Nanobody replacements against a type VI secretion protein from Alcaligenaceae

The site on this target, a type VI secretion protein from Alcaligenaceae, poses a problem of mixed chemistry. Its helices and loops set aromatic and aliphatic side chains among glutamines, arginines and acids, so a binder must cover greasy surface without stranding polar groups away from water. The structures and binding effects described here are computed, so take them as plausible estimates, none of which has been measured.

Target sequence: MKQPVRISFVFLFAALAACTSAPSPQAADALQQVRDEYAASQFGAVARTVATSDALATAPTPMRVEALKLQAFSYCVIGYRQLCEDSFARILQLQPSFELAPNETGHPQWGPAFRSAKAAQVH

Starting nanobody: QVQLVESGGGSVQAGGSLRLSCAASGVWSDIFMMGWFRQAPGKQREFVAAILLKNGSTYYADSVKGRFTITRDNAKNTMYLQMDSLKPEDTAVYYCNALFWDHDDDAETYWGQGTQVTVSS

This is the structural model for those sequences.
Amino acid sequence: MKQPVRISFVFLFAALAACTSAPSPQAADALQQVRDEYAASQFGAVARTVATSDALATAPTPMRVEALKLQAFSYCVIGYRQLCEDSFARILQLQPSFELAPNETGHPQWGPAFRSAKAAQVH
Amino acid sequence: QVQLVESGGGSVQAGGSLRLSCAASGVWSDIFMMGWFRQAPGKQREFVAAILLKNGSTYYADSVKGRFTITRDNAKNTMYLQMDSLKPEDTAVYYCNALFWDHDDDAETYWGQGTQVTVSS
């Protein structure tokens, strides 16, 4: 009598749900405010909101990078070139591999400012 | 509602110094950032210097770094630009700018009328 070997597949889905917490509601609201201000061409408001939001300052890196990018764009559009470059430099400190999107790189104001910040990046 | 009045422009020989002033009328405490821009005849307006009023951080265009100094006097609601070692290429109309915030977190930008700086060889 041949006994069949039964292989019980216990699907151990190791839930890589390491207990991740969502970003704070305050950080999400602050980032949405930055987006709305930028879309409304309120560039001074963008710069201030990013500079003064404690919730954004402690937000996950992707959110901080987006906020700083919109701040850099805002500074460049209103002609504050060195603050634009400083905002890009702060992005590169958080995420050294950061690149502008293809539809962003050619902009006449922040395109050159981003390239200057990248060139000033050490190592 | 905010008005910016530039003063202190004039003519000077190369190597000379001038001090520009920008007096703000209205609510000084609501200004986030102040800056100086300049426009030479036939050229686009360019950034010169800025100061963040809350913490005093300063920023300069590469072409003026080490020669120009931006400062503020909160008691007089006035920003200054000390311009030393002036060159003929510094000849321009200099404009004061303020980034203003209001009660609704909307910021506005205000421009002065400009002051002429002429640097002769």

Numbering runs sequentially along each chain, without an antibody scheme. Each mutant is made from and compared with the reference, the best design so far, which is initially the starting nanobody.

1. Y59G, N97L, D102F and A107D come together. In CDR2, Y59 lies against target Q82, L83 and D86. In CDR3, N97 hydrogen-bonds to target Y80, D102 grazes target R48, and A107 has no lasting partner. Predicted binding is greatly reduced. The complex cannot be modelled reliably; removing both an aromatic ring and a hydrogen-bonding amide is a plausible cause.

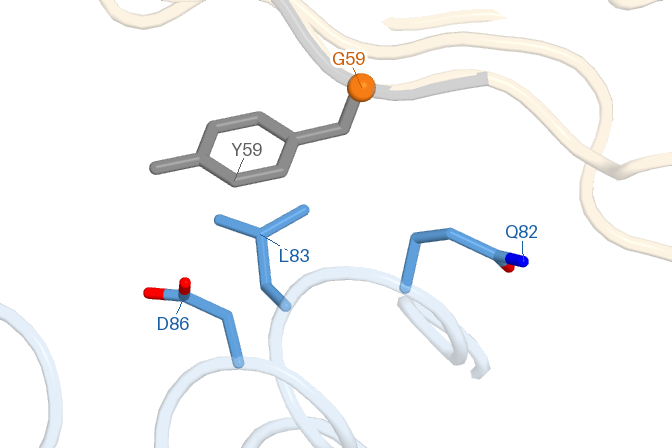
Y59G laid onto the reference pose, with the old side chain gray, the new residue orange, and target Q82, L83 and D86 blue. These views use one predicted model apiece and draw its polar contacts as dashes; the description keeps to bonds found in a majority of the models.

2. This mutant carries M33I, Y59S, D102L and D106S. M33, in CDR1, touches target Y75, Y80 and L83; Y59 and D102 sit as before, and D106 is free of the target. It is inferior by the score. I33 keeps methionine's partners, S59 reaches target Q82 and L83 and hydrogen-bonds to D86, and L102 and S106 make no stable contact. Binder L99 trades target Y80 for G44. Thinner packing may be responsible, though no replacement is isolated.

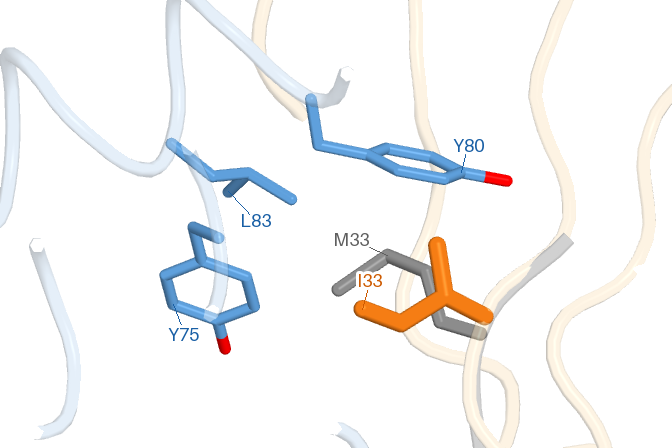
M33I beside target Y75, Y80 and L83.

3. D102N removes the charge from a side chain that grazes target R48. Predicted binding is essentially unchanged. The amide grazes the same arginine, suggesting that the acid supplies no important ion pair.

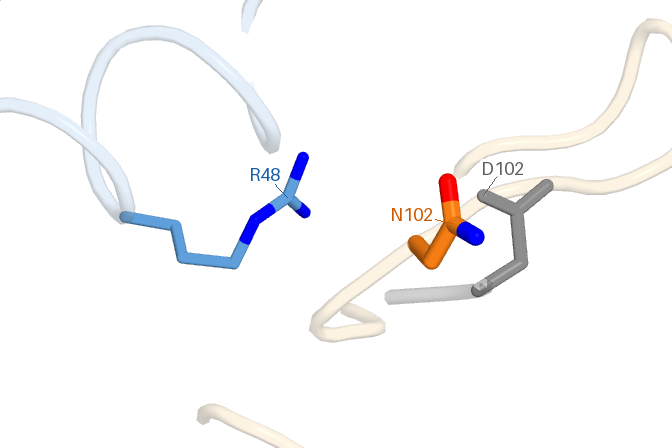
D102N with target R48.

4. F32E and G35W both fall in CDR1, where F32 rests on target A47, R48 and A51, and G35 just reaches target Y80. The pair is predicted to weaken binding severely. No trustworthy pose emerges. A carboxylate may be a poor cover for alanines, or an indole may not fit where glycine sits.

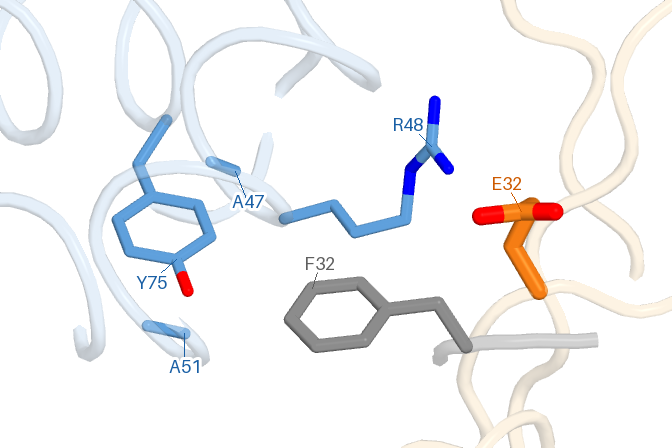
F32E with target A47, R48, A51 and Y75.

5. M33V shortens the side chain touching target Y75, Y80 and L83, while F100L replaces a CDR3 ring with no regular partner. Predicted binding is improved, and this mutant becomes the reference. V33 gives up target Y75 but keeps Y80 and L83. Binder L100 forms a backbone hydrogen bond with target R48, and binder L52 settles on target L83. Smaller side chains may let the loops seat better, but the credit belongs to the pair.

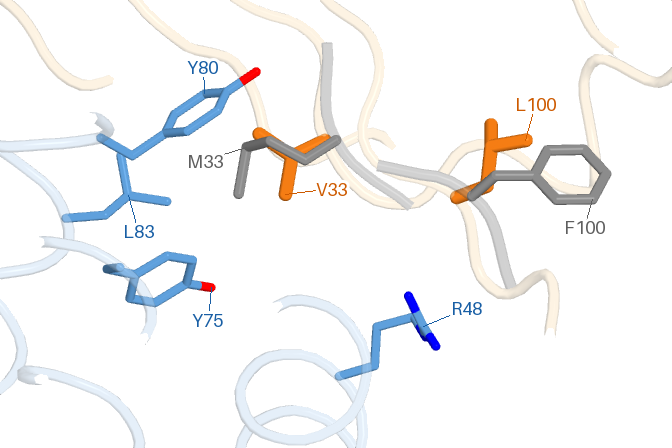
M33V and F100L with target R48, Y75, Y80 and L83.

6. E108D shortens a CDR3 acid that, in the reference, touches target Q42 and hydrogen-bonds to the backbone of F43 and G44. Predicted binding stays about level. D108 holds no steady contact, so these bonds appear dispensable here, perhaps because water is nearly as good a partner.

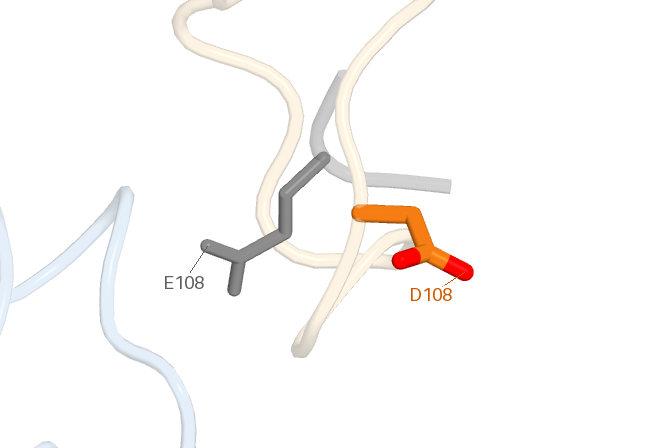
E108D, with the old binder laid onto the new pose and no target residue near enough to draw.

7. H103S replaces a CDR3 imidazole that has no persistent target contact. There is no appreciable change in predicted binding. Serine is equally unengaged, which probably explains the indifference.

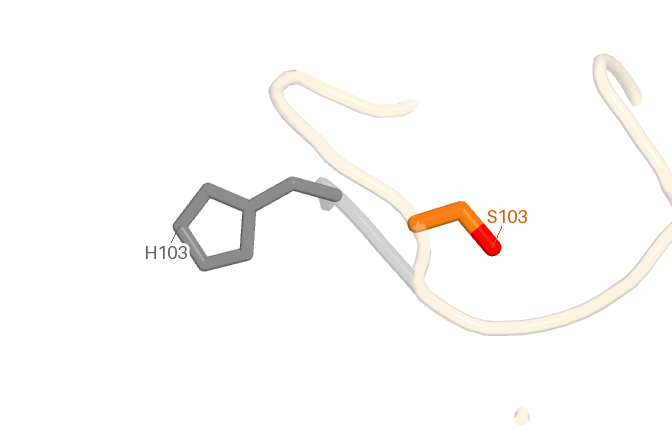
H103S, with no target residue within drawing range.

8. L52Y puts a phenol in place of the CDR2 leucine resting on target L83. The mutant is comparable to the reference by the score. Y52 keeps that contact and adds a hydrogen bond to target Y75, which may only repay the cost of taking the hydroxyls out of water.

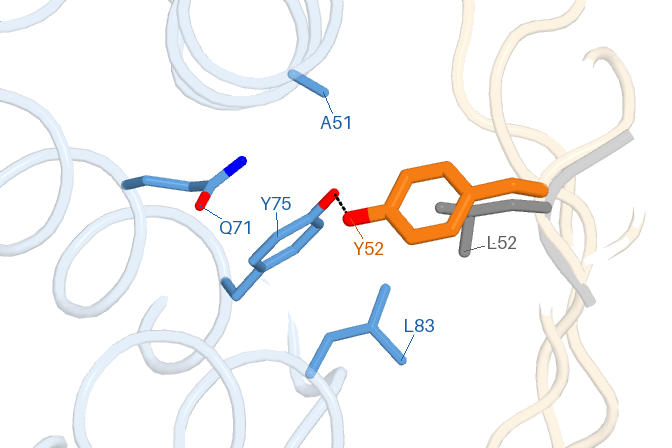
L52Y among target A51, Q71, Y75 and L83.

9. A98S and D102S alter CDR3 residues that brush target Y80 and R48, respectively. Predicted binding is much the same. S98 still brushes target Y80, S102 skims target A45, and binder E108 adds packing against target G44. Both replaced positions seem peripheral.

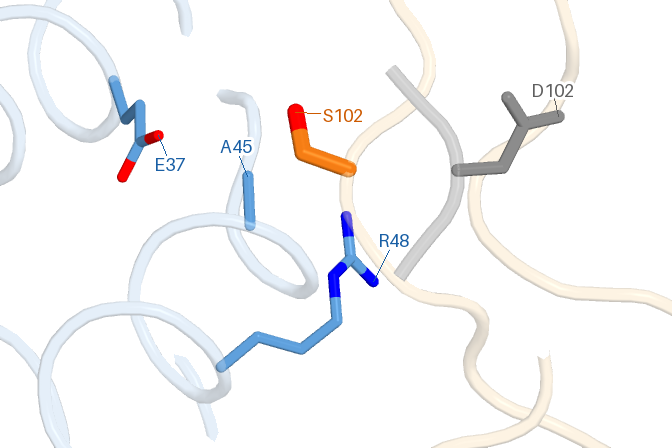
D102S with target E37, A45 and R48, the old binder laid onto the new pose.

10. Y59I replaces the tyrosine that covers target Q82, L83 and D86 and, in this reference, hydrogen-bonds to D86. This single replacement is predicted to weaken binding sharply. Isoleucine touches the same residues but cannot make the bond. Hydrophobic contact alone appears insufficient, and the hydroxyl, the flat ring or both probably matter.

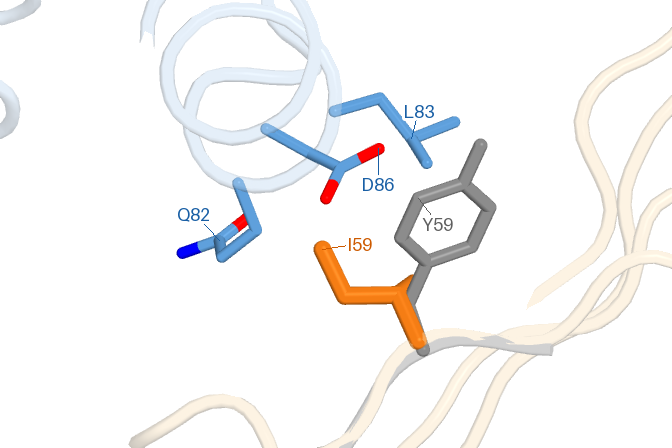
Y59I with target Q82, L83 and D86, the old binder laid onto the new pose.

11. K54D reverses the charge of a CDR2 residue in glancing contact with target T52. The mutant is superior by the score and becomes the reference, keeping V33 and L100. D54 meets target T52 just as lightly. Binder F47 gains packing on target L83, while binder L52 and W101 let go of target L83 and T52, respectively. These contacts do not explain the gain, although an acid might be more comfortable than lysine in the neighbourhood of target R48.

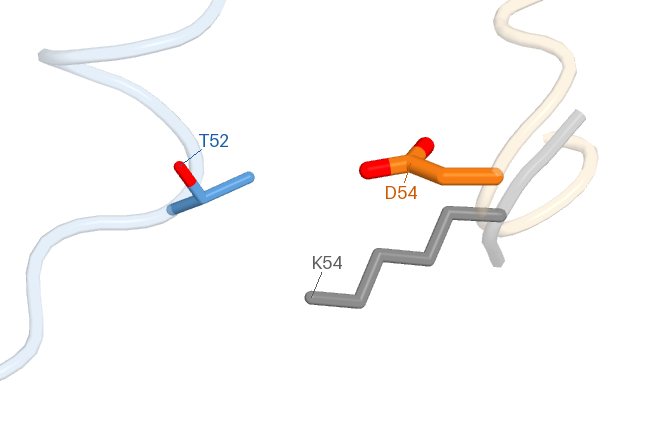
K54D beside target T52.

12. A50Y is paired with E108Q. A50, in CDR2, sits against target Y80, while E108 touches target Q42 and F43 and bonds to the backbone of F43 and G44. Predicted binding is much reduced. Y50 spreads over target Y80, Q82 and L83, framework F47 loses target Y80 and L83, and Q108 disengages. Since mutant 6 tolerates losing the contacts at 108, I suspect that the new ring crowds out binder F47.

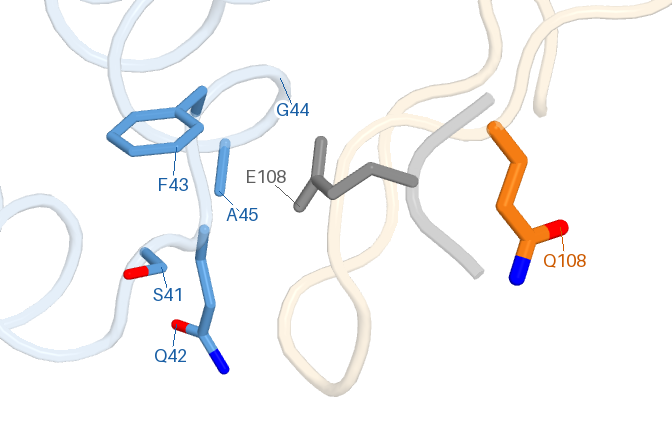
E108Q with target S41, Q42, F43, G44 and A45.

13. Y59V and E108F put hydrophobes in place of the residues that hydrogen-bond to target D86 and to the target backbone at F43 and G44. By the score, the result is far inferior. V59 reaches only target Q82 and L83, and F108 lies on target F43 and I78, with neither making hydrogen bonds. Target L83 loses binder V33 and F47 but gains L52. Given mutant 10, removing the tyrosine could explain much of this.

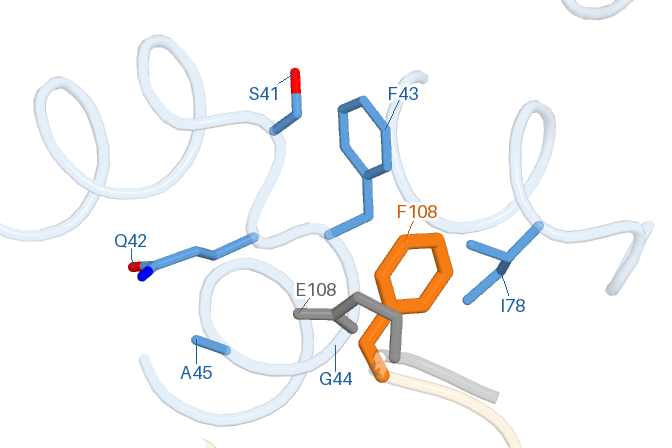
E108F with target S41 through A45 and I78.

14. Here the replacements are V33L, L52I, Y59W and L99Y. V33 contacts target Y80 and L83, L52 grazes target L83, Y59 bonds to target D86, and L99 rests on target G44 and I78. Predicted binding is reduced. W59 and Y99 preserve their predecessors' contacts, L33 adds target Y75, and I52 skims target A51 and Y75. Binder D54 gains a salt bridge to target R48, but binder E108 loses target Q42 and F43. The added bulk may shift the fit enough to outweigh the new contacts.

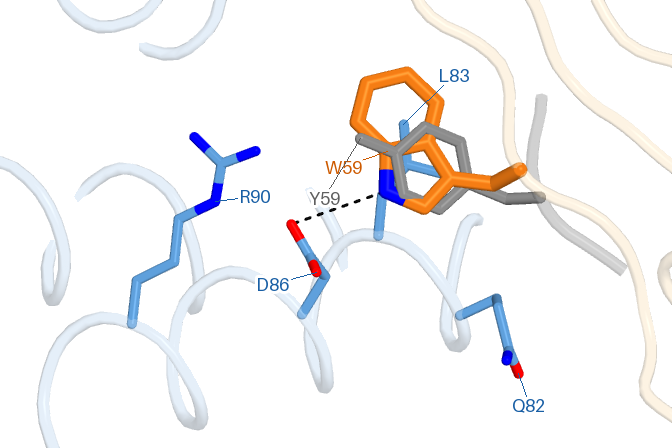
Y59W with target Q82, L83, D86 and R90.

15. This mutant combines V33A, G35R, L52I and L99F. V33, L52 and L99 start as just described, and G35 has a backbone hydrogen bond with target Y80. The set is predicted to weaken binding greatly. The nanobody adopts a different pose: A33 has no partner, R35 bonds to target Q109 and the V77 backbone, I52 meets target F43, and F99 lies on target V77, H107 and Q109. Possibly arginine cannot be accommodated beside target Y80.

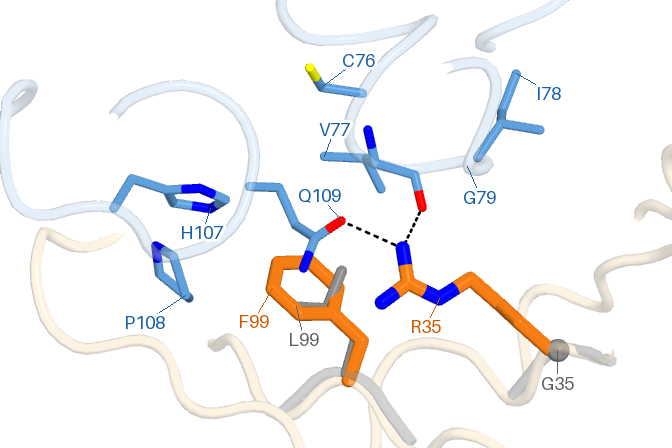
L99F and G35R with target C76 through G79 and H107 through Q109, the old binder laid onto the new pose.

16. N97E and L100E add acids to CDR3, where N97 touches and hydrogen-bonds to target Y80, and L100 now only skirts target G44 and A45. Predicted binding is strongly reduced. E97 keeps asparagine's interactions and E100 has none. Binder G35 loses its bond to target Y80, binder F47 leaves target L83, and binder L99 exchanges target G44 for Y80. Partly burying a charge at 97 is a likely cost, though it is not tested alone.

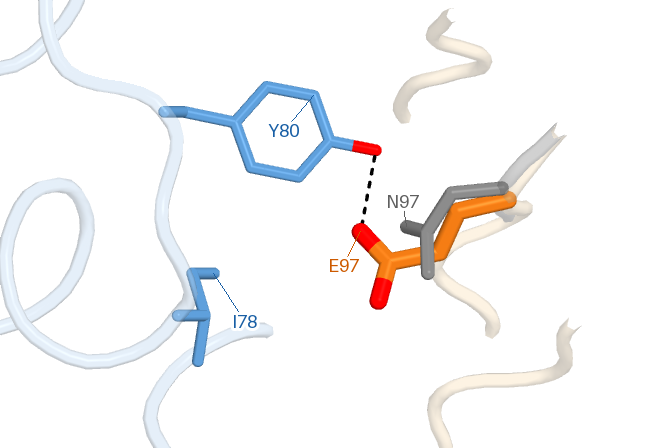
N97E with target I78 and Y80.

17. S57R, W101G, H103P and E108D are made together. S57, in CDR2, has no settled contact, W101 leans on target R48, H103 grazes target Q42, and E108 bonds to the target backbone at F43 and G44. Predicted binding is improved, making this mutant the reference. R57 forms a salt bridge with target D86, albeit near the like charge of target R90. G101 touches the target only lightly, while binder D30 and L100 gain backbone hydrogen bonds with target R48. P103 rests on target A45 and makes a backbone hydrogen bond with target Q42. D108, unlike in mutant 6, keeps the backbone bonds, and it lies against target F43 and I78. Glycine and proline may reshape CDR3 so that the shorter acid can reach, but the contributions cannot be separated.

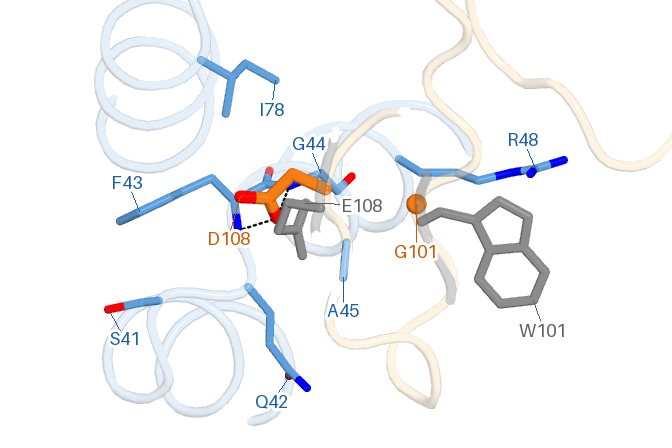
E108D and W101G with target S41 through A45, R48 and I78.

Mutant 17 is the best design overall, carrying M33V, K54D, S57R, F100L, W101G, H103P and E108D. Its predicted binding is greatly improved over the start, and its interface is modelled with confidence.

Final sequence: QVQLVESGGGSVQAGGSLRLSCAASGVWSDIFVMGWFRQAPGKQREFVAAILLDNGRTYYADSVKGRFTITRDNAKNTMYLQMDSLKPEDTAVYYCNALLGDPDDDADTYWGQGTQVTVSS

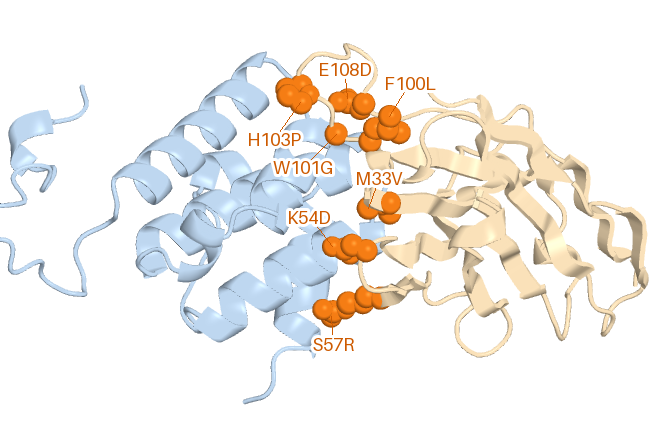
The whole final complex, with the target pale blue, the binder pale orange, and side chains that differ from the start as orange spheres.

The predictions favor a close, uncharged fit around target Y80 and L83. The binder supplies it with framework aromatics F37 and F47, compact V33 and A50, and the neutral amide of N97. Nearby, binder F32 covers target A47, R48 and A51, and binder L99 covers target G44 and I78. The clearest single preference is for tyrosine at binder position 59, offering both a ring and a hydrogen bond to target D86.

Around that core, the predictions favor aspartate over lysine at binder position 54. They also favor, as a set, an arginine facing target D86 and a CDR3 with G101, P103 and D108 fitted along target Q42 through A45. They argue against an aliphatic residue at binder position 59 and, less certainly because those replacements come in groups, against bulk at 35 or 50 and acids at 32 or 97. An extra hydrogen bond or salt bridge does not by itself ensure better predicted binding.